The target was PqqD from Micrococcales, a small protein of the pyrroloquinoline quinone biosynthesis pathway. The site combined a stretch of strand with neighbouring helices, forming a largely hydrophobic surface with charged residues alongside.

Target sequence: MNAAYRPGPDTGVTVSDDGLSVYVARLPGGPLVVLDGAAALIWVEATTGPATGWVSRVADAVGQAEDAIAADVTAFVADLRARELLQPLAQDESARGTEPA

Starting antibody Fv: VH: QVQLQESGPGLVKPSQTLSLTCSFSGFSINSLFFAAGWIRQPSGKGLEWLAHISYDDNKRYNPSLKSRLTISKDTSKNQVSLKITSVTAADTAVYFCARSTTSFPYFDSWGQGTLVTVSS VL: DIQMTQSTSSLSASVGDRVTITCRASQSVIGNLNWYQQKPGKAVKLLIYWASSLESGVPSRFSGSGSGTDYTLTISSLQQEDFATYFCQQDLLLPYTFGQGTKLEIK

Predicted structure:
Amino acid sequence: MNAAYRPGPDTGVTVSDDGLSVYVARLPGGPLVVLDGAAALIWVEATTGPATGWVSRVADAVGQAEDAIAADVTAFVADLRARELLQPLAQDESARGTEPA
Amino acid sequence: QVQLQESGPGLVKPSQTLSLTCSFSGFSINSLFFAAGWIRQPSGKGLEWLAHISYDDNKRYNPSLKSRLTISKDTSKNQVSLKITSVTAADTAVYFCARSTTSFPYFDSWGQGTLVTVSS
Amino acid sequence: DIQMTQSTSSLSASVGDRVTITCRASQSVIGNLNWYQQKPGKAVKLLIYWASSLESGVPSRFSGSGSGTDYTLTISSLQQEDFATYFCQQDLLLPYTFGQGTKLEIK
Repeated sequence: MNAAYRPGPDTGVTVSDDGLSVYVARLPGGPLVVLDGAAALIWVEATTGPATGWVSRVADAVGQAEDAIAADVTAFVADLRARELLQPLAQDESARGTEPA
Repeated sequence: QVQLQESGPGLVKPSQTLSLTCSFSGFSINSLFFAAGWIRQPSGKGLEWLAHISYDDNKRYNPSLKSRLTISKDTSKNQVSLKITSVTAADTAVYFCARSTTSFPYFDSWGQGTLVTVSS
Repeated sequence: DIQMTQSTSSLSASVGDRVTITCRASQSVIGNLNWYQQKPGKAVKLLIYWASSLESGVPSRFSGSGSGTDYTLTISSLQQEDFATYFCQQDLLLPYTFGQGTKLEIK
């Protein structure tokens, strides 16, 4: 199942050895953005987890109801997109029109 | 619209503790990605970053001043505070608070600043 | 600590001029470089973040460029309200540090 998002164009991504930080860099020449805490969780679930239920998985990881964090998550994703660090995956690519019963 | 307002004592005697408060309006400091910092400017001089605090209570201090600084927040009052102990004339400055986010540490909103004079 | 140097402390210019202000870091800040405008008695204003990104609500006559250690702020056609002091600032490594400022004055 595809993720909801992928890194923006010319964007490098590295996860820290302990998995608690995500380093995101625009190439070439920066900037470097360090995501930790809830920001790191959002990045990972948005870019690598299944698109279905990804905000709920973030909510579970931070110990809050999805409705309690939804506005903050939406705003943060919008900020990443406006800064071209994140872009939506096309949900209608080769998966269009085919689903298992 | 987000607004920040510094409040301070105006005049402080040497060796005392300087206490500053930043009140936020138009934005909740309990927001998931909130961060804020304090910056000061002595008369006719440049800007010096002092400290910042994030929503999860992570605190960072300028190492040159760390032993004298305490930053804190009170989410019920929507305020961030800074204390500087053992002040001297070198601490005379305009003090600014400013908002950032934990992931985007540039300061996108600033208060107007409050002058603090350390004088006998 | 990363030292930020604005070699020009003061510039004189006229309305309509193109103005360039420079900033040098003591080591590469890899685009983690911001520009601020300061006027007496007013809140400091963010103009440019990440070397070249224009903050919302800032006029398009402001632009930033540079990489590594060398950065510039450009005002393409100076307006009366642009006479102010301009600071660069790095946000790559703690402590965050600012340039000394460049004061832009009426000629």

All structures and outcomes here are computed predictions, and none was checked by experiment. Binder residues carry H: or L: for the heavy or light chain, and target residues have no prefix. Numbering is sequential along each chain and follows no antibody scheme.

In the starting model, CDR-H1 lay against the helices around Ala38, Asp72 and Phe76, while CDR-H3 reached Val33, Phe76, Leu80 and Arg83. The light chain covered the strand from Pro31 to Val33. Each round was built on the best design up to that point, the current lead, and compared with it.

## Round 1: CDR-L1 position 30

L:Ile30Ser kept predicted affinity about the same and was not adopted. The isoleucine had rested against target Leu32, whereas serine only grazed the stretch from Gly29 to Leu32. A hydrogen bond also appeared between H:Ser31 and Asp72. Either the hydrophobic contact was worth little, or the new bond offset its loss.

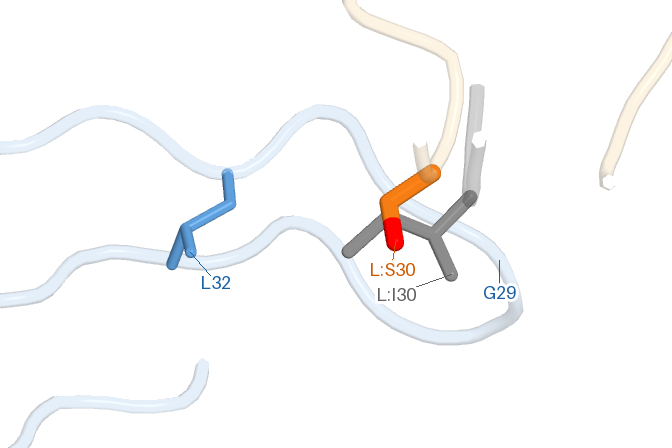
L:Ile30Ser near Gly29 and Leu32, with the old side chain in gray, the new one in orange and target residues in blue. Dashes in these pictures mark polar contacts in a single prediction; the discussion ignores those that don't recur across predictions.

## Round 2: CDR-H1 position 32

In the H:Leu32Arg variant, predicted recognition of the target was far poorer than in the current lead. Leucine had lain against Ala38 and Asp72, with a backbone hydrogen bond to the latter. The variant could not be placed reliably, so its contacts were unknown. A long, charged side chain probably suited this spot poorly despite the nearby aspartate, and leucine stayed.

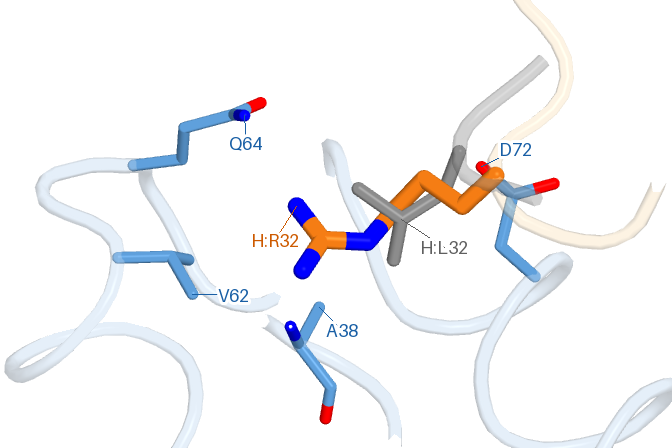
H:Leu32Arg laid onto the earlier design's pose, with Ala38, Val62, Gln64 and Asp72.

## Round 3: CDR-H3 position 103

What H:Ser103Ala did was boost predicted binding, and it was carried forward. Both residues touched Phe76, so the contacts alone did not explain the gain. Plausibly, a small nonpolar side chain suited the aromatic ring better than a hydroxyl, which is costly to bury without a partner.

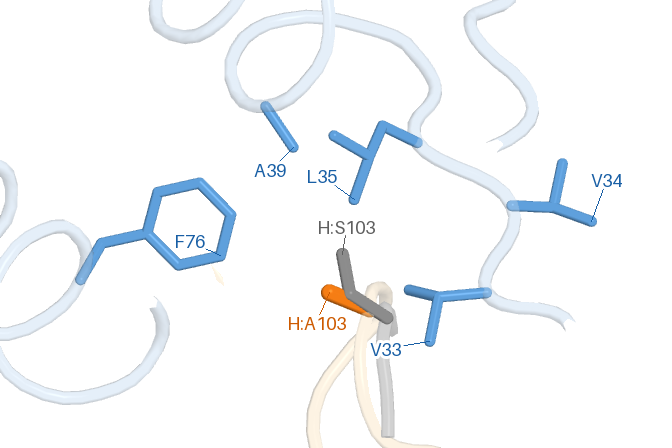
H:Ser103Ala with Val33, Val34, Leu35, Ala39 and Phe76.

## Round 4: CDR-H1 position 33

The H:Phe33Tyr replacement was roughly neutral for predicted affinity, and phenylalanine was retained. It had nestled among Ala38, Ala39, Ile42, Asp72 and Phe76. Tyrosine kept only Phe76, and H:Phe104 lost its own contact with that residue. The thinner contacts did not account for the level outcome, although an aromatic ring against Phe76 may have been enough.

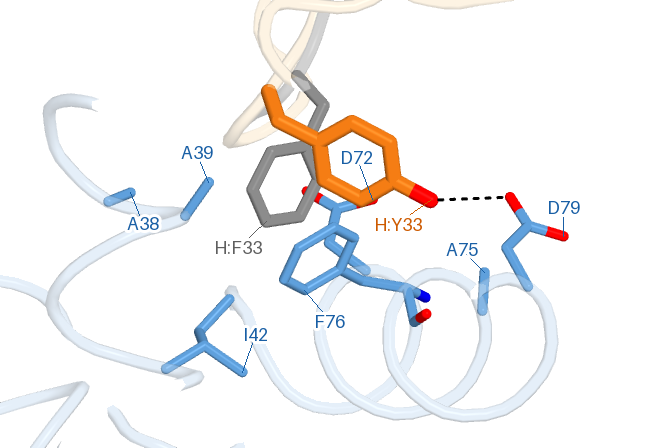
H:Phe33Tyr among target residues including Ala38, Ile42, Asp72 and Phe76.

## Round 5: CDR-H3 position 104 and CDR-L1 position 32

The H:Phe104Tyr/L:Asn32Lys variant lost predicted affinity and was set aside. Tyrosine formed a hydrogen bond to Asp79 and reached Val33, but gave up Leu80. Lysine preserved the hydrogen bond to the backbone of target Leu32 and leaned on that residue instead of Pro31.

Elsewhere, H:Ala103 parted from Phe76, L:Trp50 from Arg83, and L:Leu92 from target Leu32. The new hydrogen bond apparently did not repay the lost packing, but neither replacement could be blamed individually.

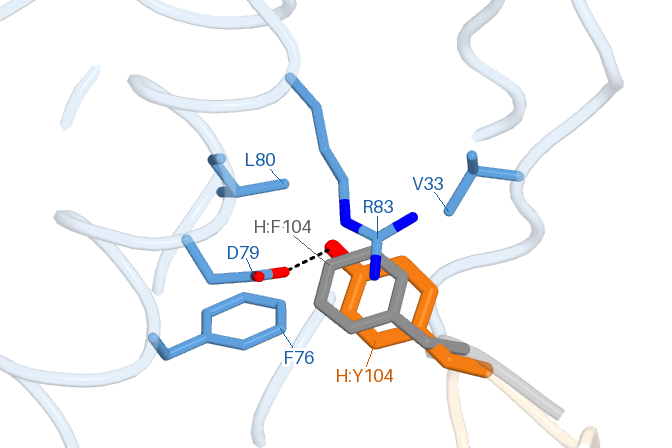
H:Phe104Tyr with Val33, Phe76, Asp79, Leu80 and Arg83.

## Round 6: CDR-H3 position 106

For H:Tyr106Glu, the affinity prediction was an improvement over the current lead, and the replacement was kept. The tyrosine's hydrogen bond to Arg83 became a salt bridge, and L:Trp50 gained contact with Arg26. Pairing a negative carboxylate with the positive arginine was the likely source of the gain.

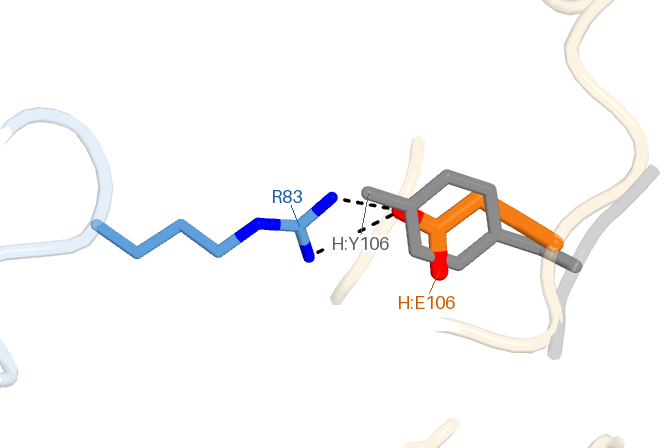
H:Tyr106Glu beside Arg83.

## Round 7: CDR-L3 position 92

L:Leu92Tyr left this binder's computed affinity essentially unchanged and was not taken forward. Leucine had sat against target Leu32, which the larger tyrosine merely brushed. As in round 1, loosening a side-chain contact with this strand residue seemed to cost little.

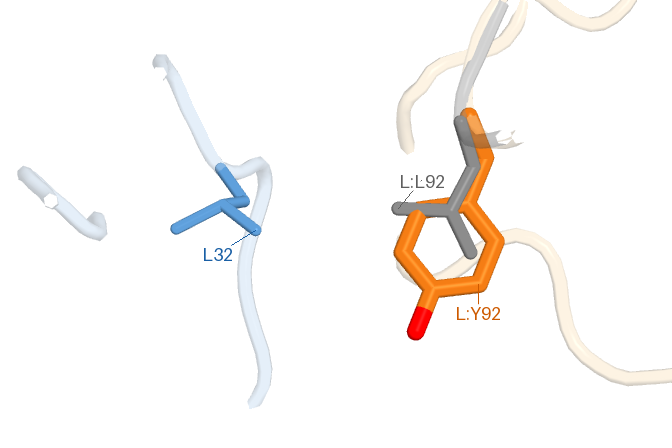
L:Leu92Tyr beside target Leu32.

## Round 8: CDR-H1 position 32 and light framework position 49

In the H:Leu32Val/L:Tyr49Glu variant, modelled recognition fell far below that of the current lead, so both replacements were dropped. Valine held on to Ala38 but lost Ile69 and Asp72, including the backbone hydrogen bond. Glutamate made a salt bridge with Arg83 where tyrosine had lain against it, and L:Trp50 lost Arg26.

Valine may have been too short, or a second carboxylate may have added little at an arginine already paired with H:Glu106. This round could not separate the effects.

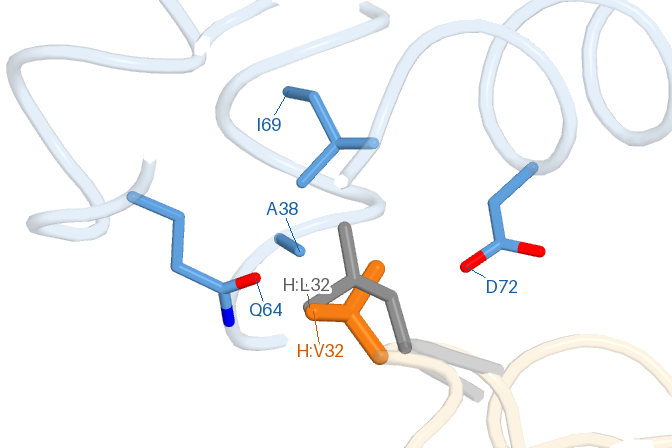
H:Leu32Val with Ala38, Gln64, Ile69 and Asp72.

## Round 9: CDR-H1 position 35 and CDR-L3 position 93

What H:Ala35Val/L:Leu93Gly did was strengthen predicted binding, and both replacements joined the current lead. Neither position touched the target consistently before or after, and the hydrogen bond from H:Ser31 to Asp72 disappeared, so the contacts offered no explanation. An indirect effect on loop shape or support was possible, but could not be assigned to either replacement.

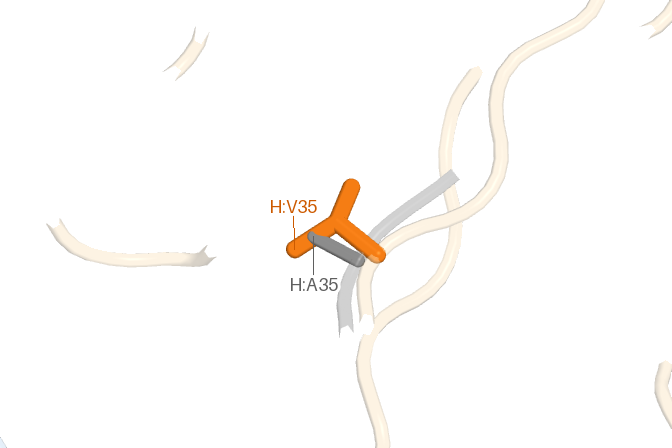
H:Ala35Val, with no target residue close enough to be drawn.

## Round 10: CDR-H3 position 106

The H:Glu106His replacement reduced predicted affinity, and glutamate stayed. The salt bridge with Arg83 gave way to a hydrogen bond, while H:Phe104 lost Leu80 and L:Trp50 lost Arg26. Both histidine and the original tyrosine hydrogen-bonded to Arg83 yet fared worse than glutamate, which suggested that the negative charge mattered.

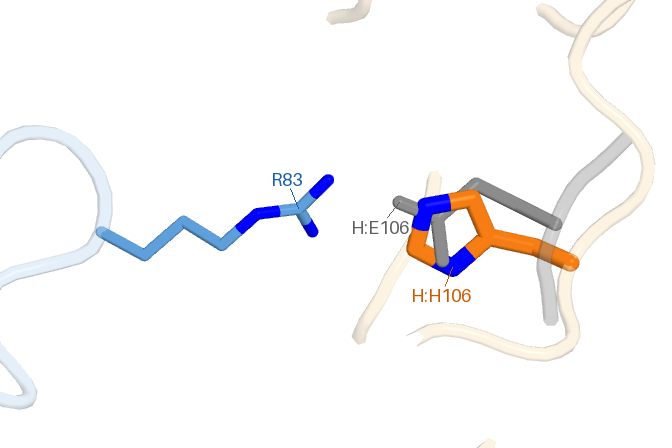
H:Glu106His beside Arg83.

## Round 11: CDR-H1 position 33

The H:Phe33Gly variant suffered a large loss of computed affinity and was discarded. Glycine maintained none of the ring's contacts with Ala38, Ala39, Ile42, Asp72 and Phe76. The binder also shifted on the target, and L:Trp50 came away from Val33. Given that tyrosine had been tolerated, aromatic bulk here probably helped seat the binder on the helices.

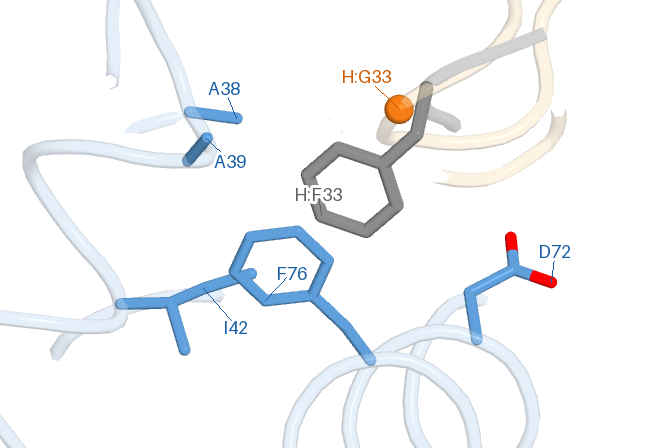
H:Phe33Gly with Ala38, Ala39, Ile42, Asp72 and Phe76.

## Round 12: CDR-H3 position 104

For H:Phe104Asp, predicted affinity declined from the current lead, which was retained. Phenylalanine had spanned Val33, Phe76, Asp79, Leu80, Arg83 and Leu85, whereas aspartate touched only Val33 and made no salt bridge with Arg83. A short, charged side chain seemed a poor match for this mostly nonpolar patch. New contacts from H:Ser31 to Asp72, H:Tyr55 to Ala38 and L:Leu92 to target Leu32 did not make up the difference.

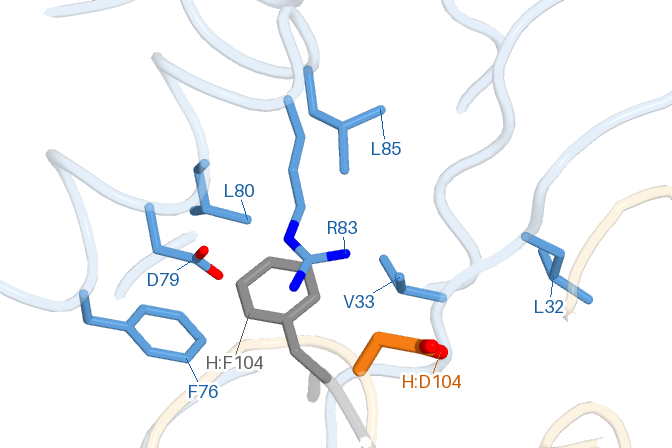
H:Phe104Asp among target residues including Val33, Phe76, Asp79, Leu80 and Arg83.

## Round 13: CDR-H3 position 103

H:Ala103Gly sharply lowered this binder's predicted affinity and was not kept. Glycine lost the contact with Phe76, and neighbouring H:Phe104 left Phe76, Asp79 and Leu80 while picking up Leu35. The alanine methyl probably both met Phe76 and restrained the loop, holding the adjacent ring in place as flexible glycine could not.

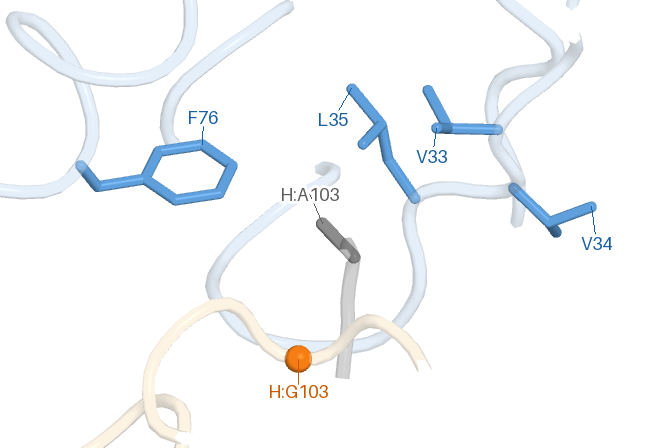
H:Ala103Gly with Val33, Val34, Leu35 and Phe76.

## Round 14: CDR-H3 position 104

In the H:Phe104His variant, recognition was predicted to be far weaker than in the current lead, so phenylalanine remained. Histidine touched Asp79 and hydrogen-bonded to Arg83, but abandoned Val33, Phe76, Leu80 and Leu85. H:Leu32 also lost its packing against Asp72 and L:Asn32 its contact with Pro31, although H:Ser31 gained a hydrogen bond to Asp72. A smaller, polar ring apparently could not stand in for a hydrophobic one.

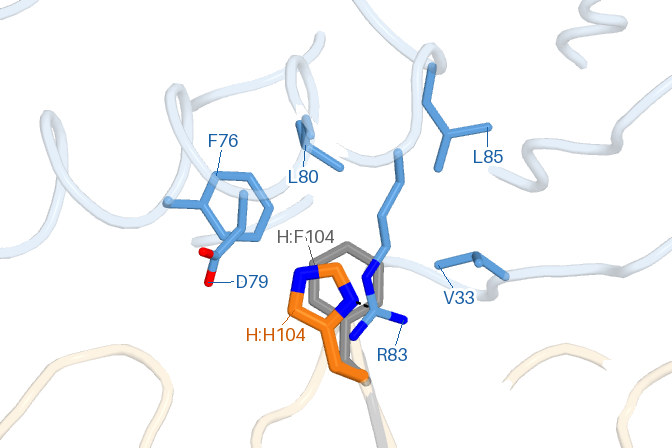
H:Phe104His with Val33, Phe76, Asp79, Leu80, Arg83 and Leu85.

## Round 15: CDR-H1 position 32

What H:Leu32Lys did was greatly reduce modelled binding, and it was rejected. Leucine had fitted against Ala38, Ile69 and Asp72, but no dependable binding arrangement emerged for the lysine variant. The result echoed arginine in round 2 and reinforced the inference that long, positive side chains did not suit this position.

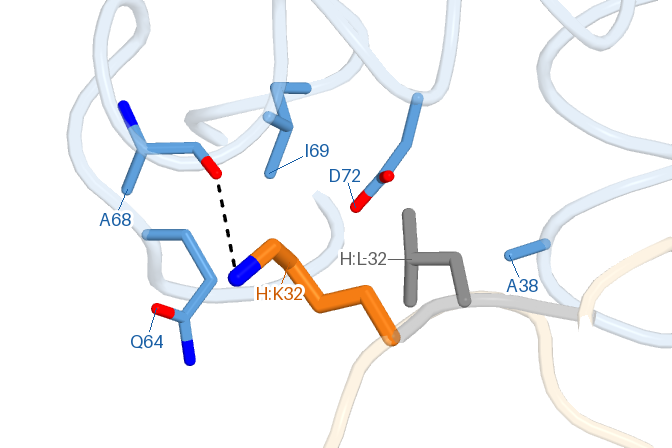
H:Leu32Lys with Ala38, Gln64, Ala68, Ile69 and Asp72.

## Round 16: light framework position 49

The L:Tyr49Ile replacement weakened predicted affinity, and tyrosine was kept. Its ring had rested against Arg83, which isoleucine scarcely reached. H:Ala103 lost Phe76, and H:Phe104 lost Phe76 and Asp79. In exchange, H:Leu32 touched Val62, H:Tyr55 hydrogen-bonded to Gln64 and H:Arg60 formed a salt bridge with Asp36, but these did not compensate. The tyrosine may have helped keep CDR-H3 against the target.

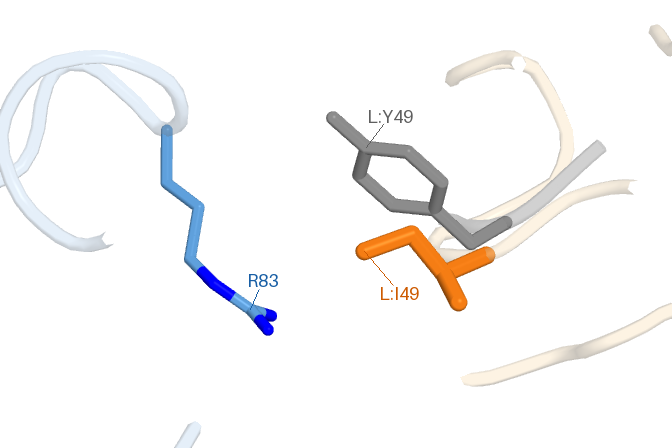
L:Tyr49Ile beside Arg83.

## The resulting design

The best design overall came from round 9 and carried H:Ala35Val/H:Ser103Ala/H:Tyr106Glu/L:Leu93Gly. It was predicted to bind far better than the starting Fv, and its interface was modelled with confidence.

Final sequence: VH: QVQLQESGPGLVKPSQTLSLTCSFSGFSINSLFFVAGWIRQPSGKGLEWLAHISYDDNKRYNPSLKSRLTISKDTSKNQVSLKITSVTAADTAVYFCARSTTAFPEFDSWGQGTLVTVSS VL: DIQMTQSTSSLSASVGDRVTITCRASQSVIGNLNWYQQKPGKAVKLLIYWASSLESGVPSRFSGSGSGTDYTLTISSLQQEDFATYFCQQDLGLPYTFGQGTKLEIK

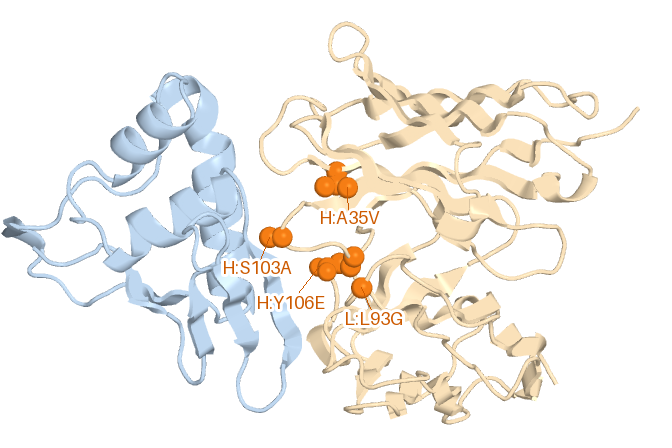
The whole final complex, with the target in pale blue, the binder in pale orange and side chains that differ from the start as orange spheres.

## What the target wanted from a binder

The predictions favored a hydrophobic core supplied by the heavy chain. This meant leucine at H:32 against Ala38, Ile69 and Asp72, an aromatic ring at H:33 and alanine at H:103 against Phe76, and phenylalanine at H:104 bridging Val33 and the helical surface around Leu80. At Arg83 they favored a negative charge from H:106 and the tyrosine ring at L:49.

Along the strand, L:Asn32 supplied a hydrogen bond to the target backbone and L:Trp50 a broad contact surface, though neither was varied alone. L:30 and L:92 tolerated the replacements tried, while H:Val35 and L:Gly93 were favored as a pair without steady target contact.

The predictions argued against long, positive side chains at H:32, glycine at H:33 or H:103, aspartate or histidine at H:104, and giving up the charge at H:106. New hydrogen bonds or salt bridges generally did not rescue a variant that had lost packing in the core.